Engineer: An arginine in a loop of DacJ, from Actinomycetes, meets both the long loop and the third helix of our 64-residue minibinder.

The target sequence is: MTAGQLHLDVPEPPGSWVDEATFRAVMGALPSGVTVVTTLDPDGRPVGLTCSAACSVSQRPPLLLVCLNDRSRVLDAILRRGQFIVNVLRDRREATSAVFASRAEDRFAAVPWQPGRRTGVPWLLADTVAHAECEVAGTLHAGDHVIVVGGIVAGDAHPDRVGPLMYWRQRYGGWPVTDDAREIALTLAAEG

The starting binder is: MTFEEFWNTPEGKKLAKEYLETFEESVAAGEIFYAFFSGEFMDPDSPLVQAFDKLYDAWKEANQ

Analyst: That is target R103. Every structure and outcome we discuss is a prediction, with no binding measurements behind it.

Engineer: What do the binder edits F33I+F36V+M42H+Y56R do?

Analyst: The design ranks far lower, with no reliable placement on the target. In helix 3, Y56 originally lies against target A104, D106 and A110 and hydrogen-bonds to D106. Arginine may fit there poorly, but the three loop edits could also be responsible.

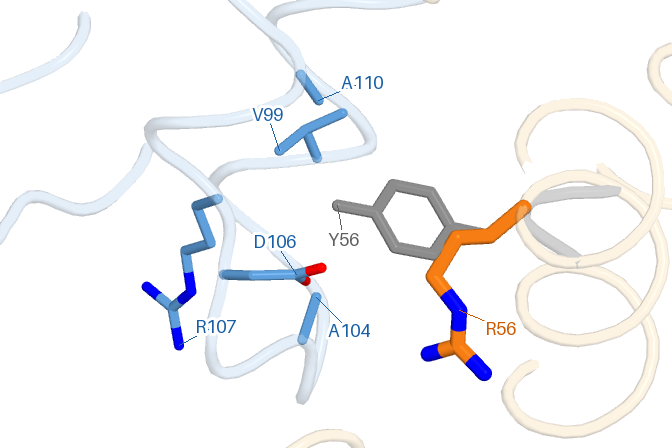
Y56R, overlaid on the earlier pose near target D106 and A110, with the old side chain gray, the new one orange and target residues blue. These views use one predicted model apiece and draw its polar contacts as dashes; some don't hold up in repeat predictions, and the text doesn't count them.

Engineer: And F33D+G39Q, in the loop?

Analyst: This ranks higher and becomes the running best. Position 33 gives up packing against target F23 and just grazes H145. Q39 rests against target S102 and R103 and forms a backbone hydrogen bond with A101. This trial cannot separate the two edits.

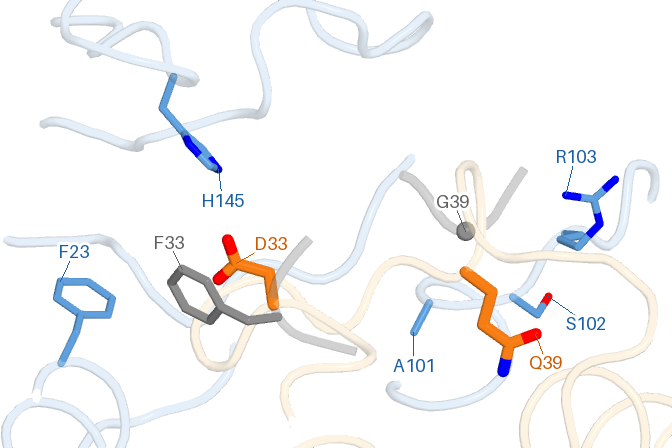
G39Q and F33D with target F23, A101, S102, R103 and H145.

Engineer: What about Y34I+F37Y+P44S+F52N?

Analyst: It ranks far lower, and the binder shifts. Loop residue 34 leaves target M27 and G28, while residue 37 leaves target T50, S52 and Y167 for L49 and N69. In helix 3, N52 loses phenylalanine's packing against target A98 and V99, plausibly sacrificing hydrophobic burial.

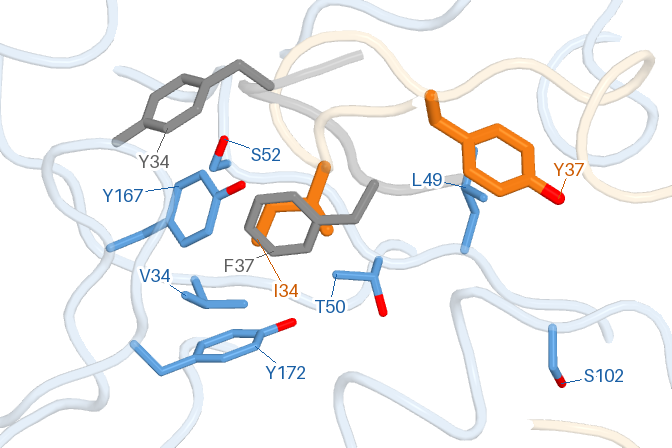
Y34I and F37Y near target L49, T50 and Y167, with the old binder overlaid on the new pose.

Engineer: How does A35N+F41L fare?

Analyst: It ranks about level. In the loop, N35 keeps its backbone bonds to target S52 and adds contact with A53, while L41 holds target R71 but loses N69.

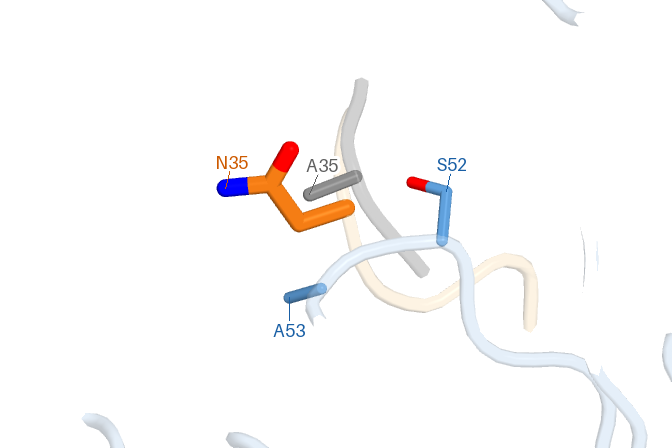
A35N beside target S52 and A53.

Engineer: And A29Y+F37Y+E40Y+W59Y?

Analyst: These are predicted to impair binding. Y37 keeps target T50 but loses S52 and Y167, and backbone bonds from binder residues 34 and 35 to that pair disappear. The added hydroxyl may unsettle the loop, though it is not isolated. Y29 finds no lasting partner, while Y40 and Y59 preserve the earlier contacts.

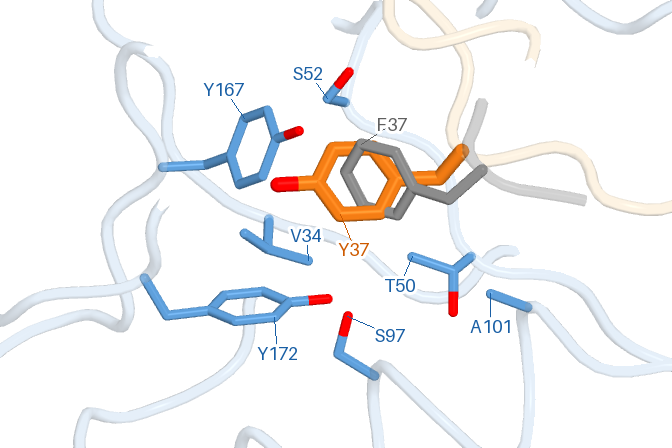
F37Y among target T50, S52 and Y167.

Engineer: What happens with A29S+Q39G?

Analyst: The ranking hardly moves. S29, in helix 2, only brushes target R24, as alanine does. Glycine keeps the backbone bond to target A101, so the glutamine side chain looks dispensable, hinting that F33D supplies the earlier gain. The running best retains Q39.

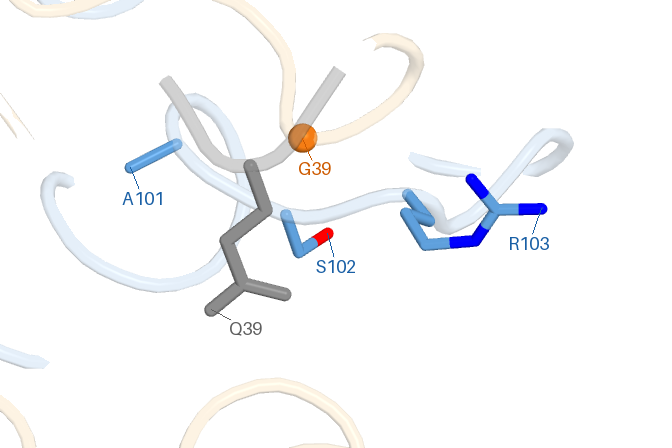
Q39G beside target A101, S102 and R103.

Engineer: What about F37R+Y56K?

Analyst: They are predicted to impair binding severely, leaving no dependable pose. Both exchange a packed aromatic ring for a flexible positive side chain. Lost packing or repulsion from the target's arginines could explain it.

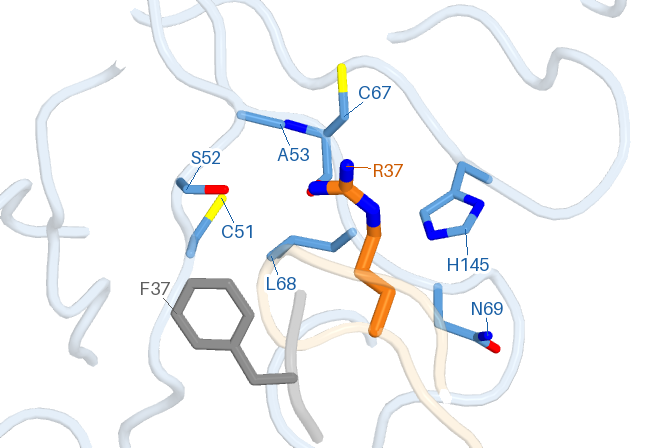
F37R overlaid on the earlier pose, near target C51, C67 and H145.

Engineer: And E4L+A29V?

Analyst: There is little difference in rank. In helix 1, L4 still touches target R93 but loses the salt bridge and the A95 contact, suggesting that this charge pair contributes little. V29 only skims target R24.

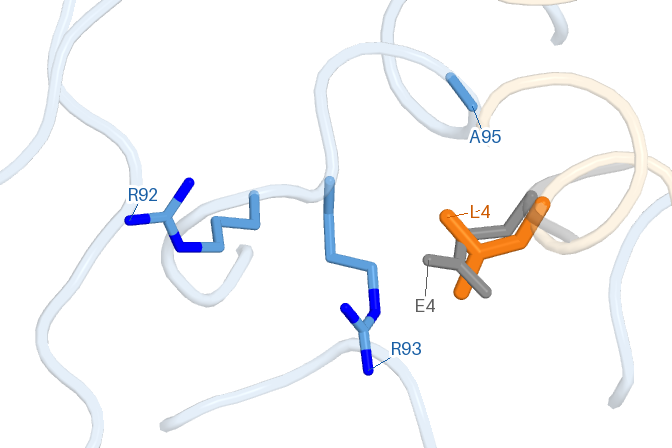
E4L with target R92, R93 and A95.

Engineer: How about T2Y+V27S+Y34T+E40N?

Analyst: It ranks alongside the running best. T34 trades target M27, G28 and Y167 for R24, while Y2, near the binder's start, gains target A110, V111 and P112. S27 and N40 keep their partners. Gains may offset losses, or the ring at 34 may matter little.

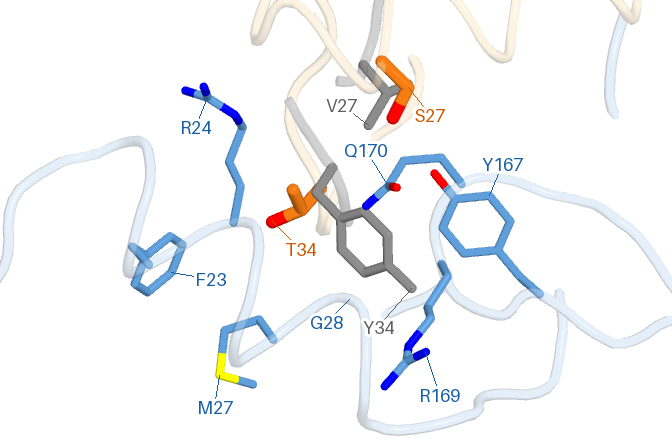
Y34T and V27S near target R24, M27, Y167 and Q170.

Engineer: What does F3Y+A28S+G30L+F52L do?

Analyst: It ranks far lower, and its placement is uncertain. F3 in helix 1 and F52 in helix 3 normally share target V99, a nonpolar contact that may favor phenylalanine's shape. Replacing G30 could also strain the binder's loop, so the cause remains open.

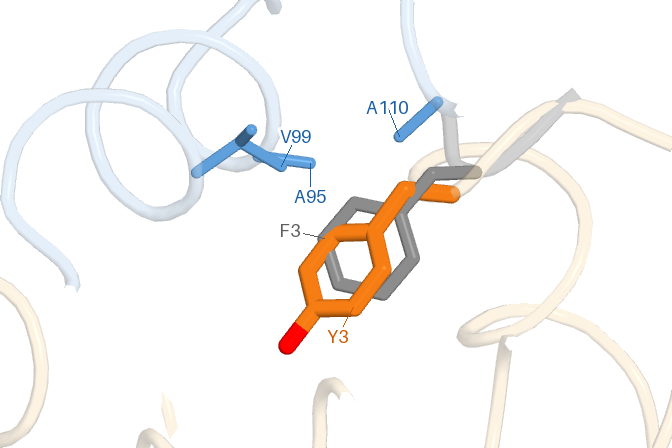
F3Y with target A95, V99 and A110.

Engineer: And L20D+V49E?

Analyst: Predicted binding is greatly impaired. In helix 2, D20 loses leucine's contact with target Y172, whose ring probably suits a hydrophobic neighbor. E49, in helix 3, adds a hydrogen bond to target R103's backbone, but that does not rescue the pair.

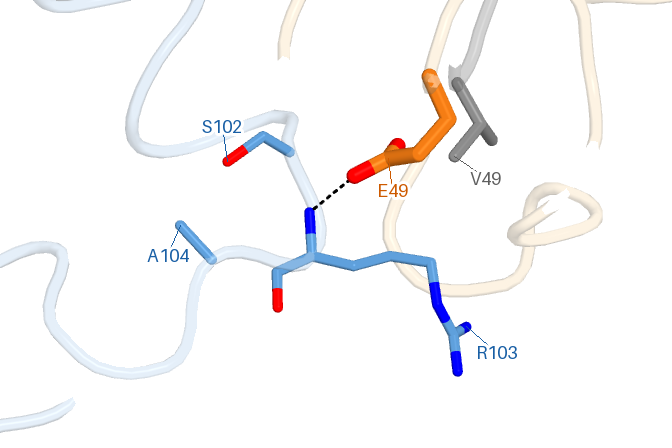
V49E beside target S102, R103 and A104.

Engineer: What about A29S+F36D?

Analyst: The pair is predicted to improve binding, and both edits carry forward. F36 lies against target C51, A53, C67 and H145, whereas D36 hydrogen-bonds to H145. The backbones of binder S29 and V27 also bond to target R24. Since A29S brings no gain alongside Q39G, aspartate pairing with histidine seems the likelier contributor.

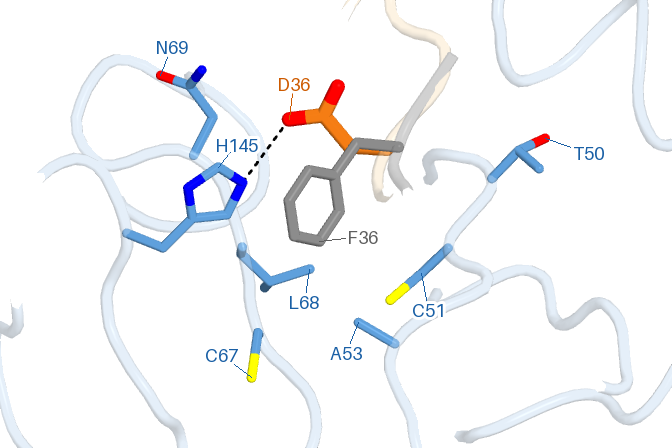
F36D among target C51, A53, C67 and H145.

Engineer: How does Y19E+F37M+F52Q+W59I compare?

Analyst: It ranks far lower, with no trustworthy bound arrangement. Four aromatics go together: Y19 and F52 from target A98, F37 from target T50 and Y167, and W59 from target A110. Reduced nonpolar packing is a plausible cause, but no single edit can be blamed.

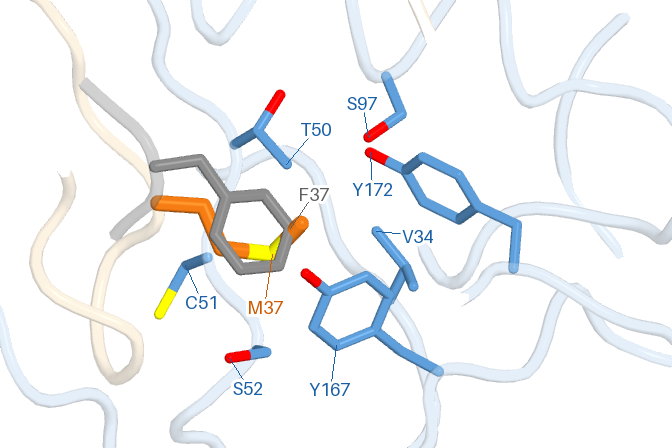
F37M near target T50, Y167 and Y172.

Engineer: And W7R+F23W?

Analyst: This pair ranks far lower. In helix 1, R7 keeps target A95 but loses E94 and A98. In helix 2, W23 keeps target Y167 but loses Y172. Arginine probably cannot replace tryptophan's broad face, and the larger ring at 23 may fit less well.

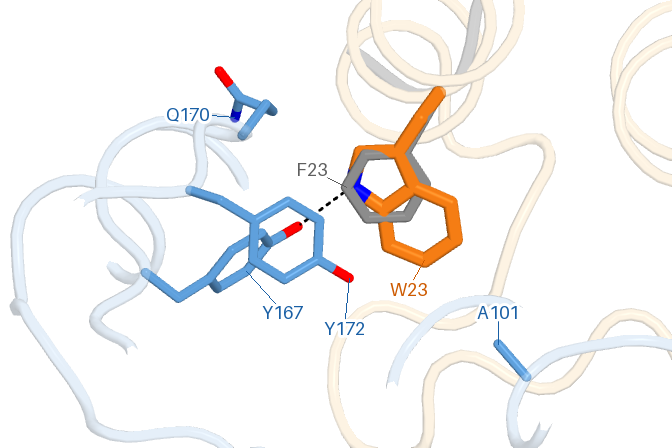
Binder F23W beside target Y167 and Y172.

Engineer: What comes of E24A+S38D+F41L+W59Y?

Analyst: It ranks higher, and all four join the running best. In the loop, D38 meets target L49, L41 adds target N69 to its R71 contact, and the neighboring D36 gains a bond to target N69's backbone. A24 loses the salt bridge to target R171, while Y59 stays on target A110. The loop may sit better, but no edit is isolated.

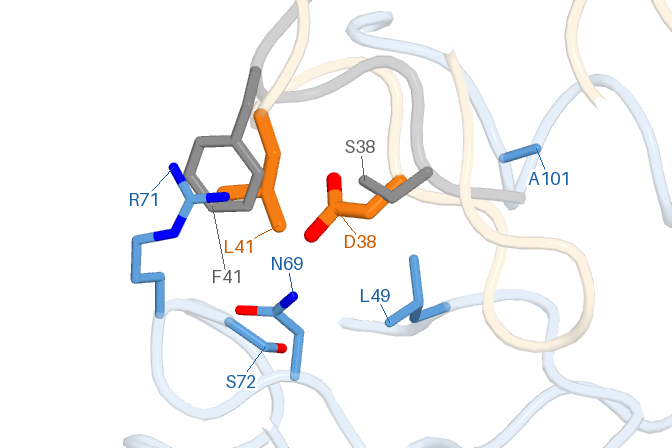
F41L and S38D with target L49, N69 and R71.

Engineer: And E4D+S46A?

Analyst: Predicted binding is essentially unchanged. The shorter D4 keeps the salt bridge to target R93 but loses A95. Loop position 46 makes no consistent contact either way.

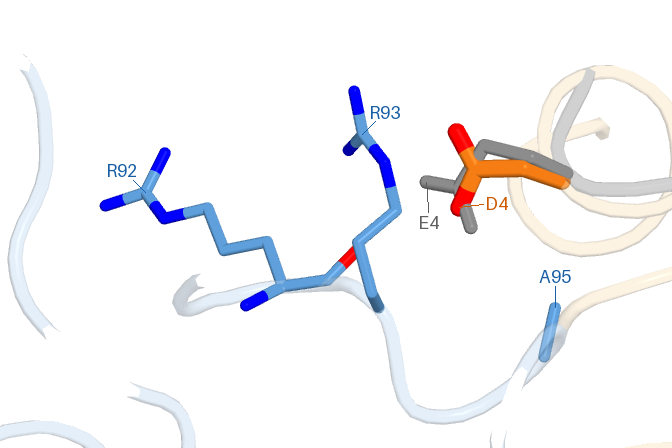
E4D beside target R93 and A95.

Engineer: What about E4D+Y34Q?

Analyst: It ranks about the same, so neither edit is kept. D4 behaves as before. Q34 retains target M27 and exchanges target F23 and Y167 for hydrogen bonds with R24 and S52. As with T34, a polar side chain seems tolerable here.

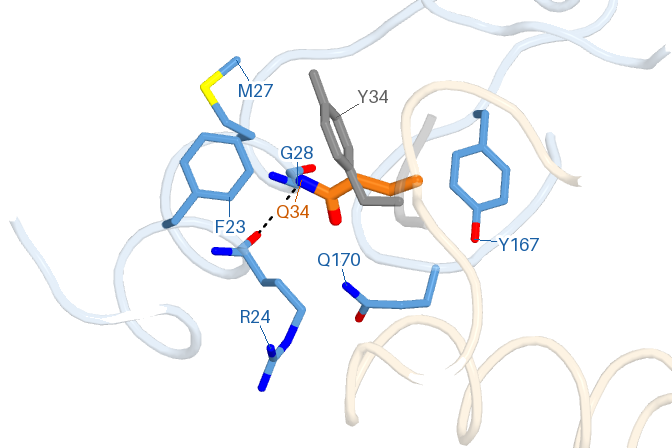
Y34Q near target F23, R24, M27 and Y167.

Engineer: Which design is best overall?

Analyst: The one carrying E24A+A29S+F33D+F36D+S38D+G39Q+F41L+W59Y, which ranks far higher than the start and has a confidently predicted interface.

Its sequence is: MTFEEFWNTPEGKKLAKEYLETFAESVASGEIDYADFDQELMDPDSPLVQAFDKLYDAYKEANQ

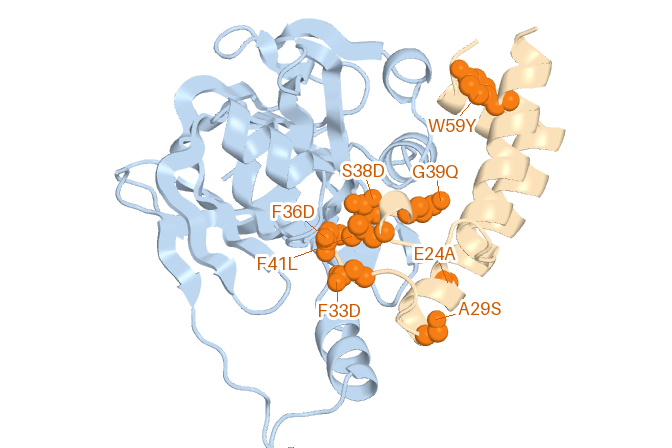
The final complex, with the target pale blue, the binder pale orange and side chains that differ from the start as orange spheres.

Engineer: So what does this target want from a binder?

Analyst: The predictions favor hydrophobic helix faces around a fairly polar loop. Binder F3, W7, Y19 and F52 cover the target patch of A95, A98 and V99. Binder L20 and F23 meet target Y172, and Y56 combines ring packing with a hydrogen bond to target D106.

In the loop, they favor phenylalanine at 37, against target T50 and Y167, and backbone bonds to target T50, S52 and A101. Aspartates at 33, 36 and 38 accompany the gains, with D36 bonding to target H145 and N69, while binder E40 pairs with target R73 and R107.

Binder positions 4 and 39 look tolerant, as does 34 with polar replacements. The changes to avoid appear to be charged or polar substitutes at the hydrophobic anchors, and even modest ring changes at 3, 23 or 37. Because the edits come in groups, each of these preferences remains an inference.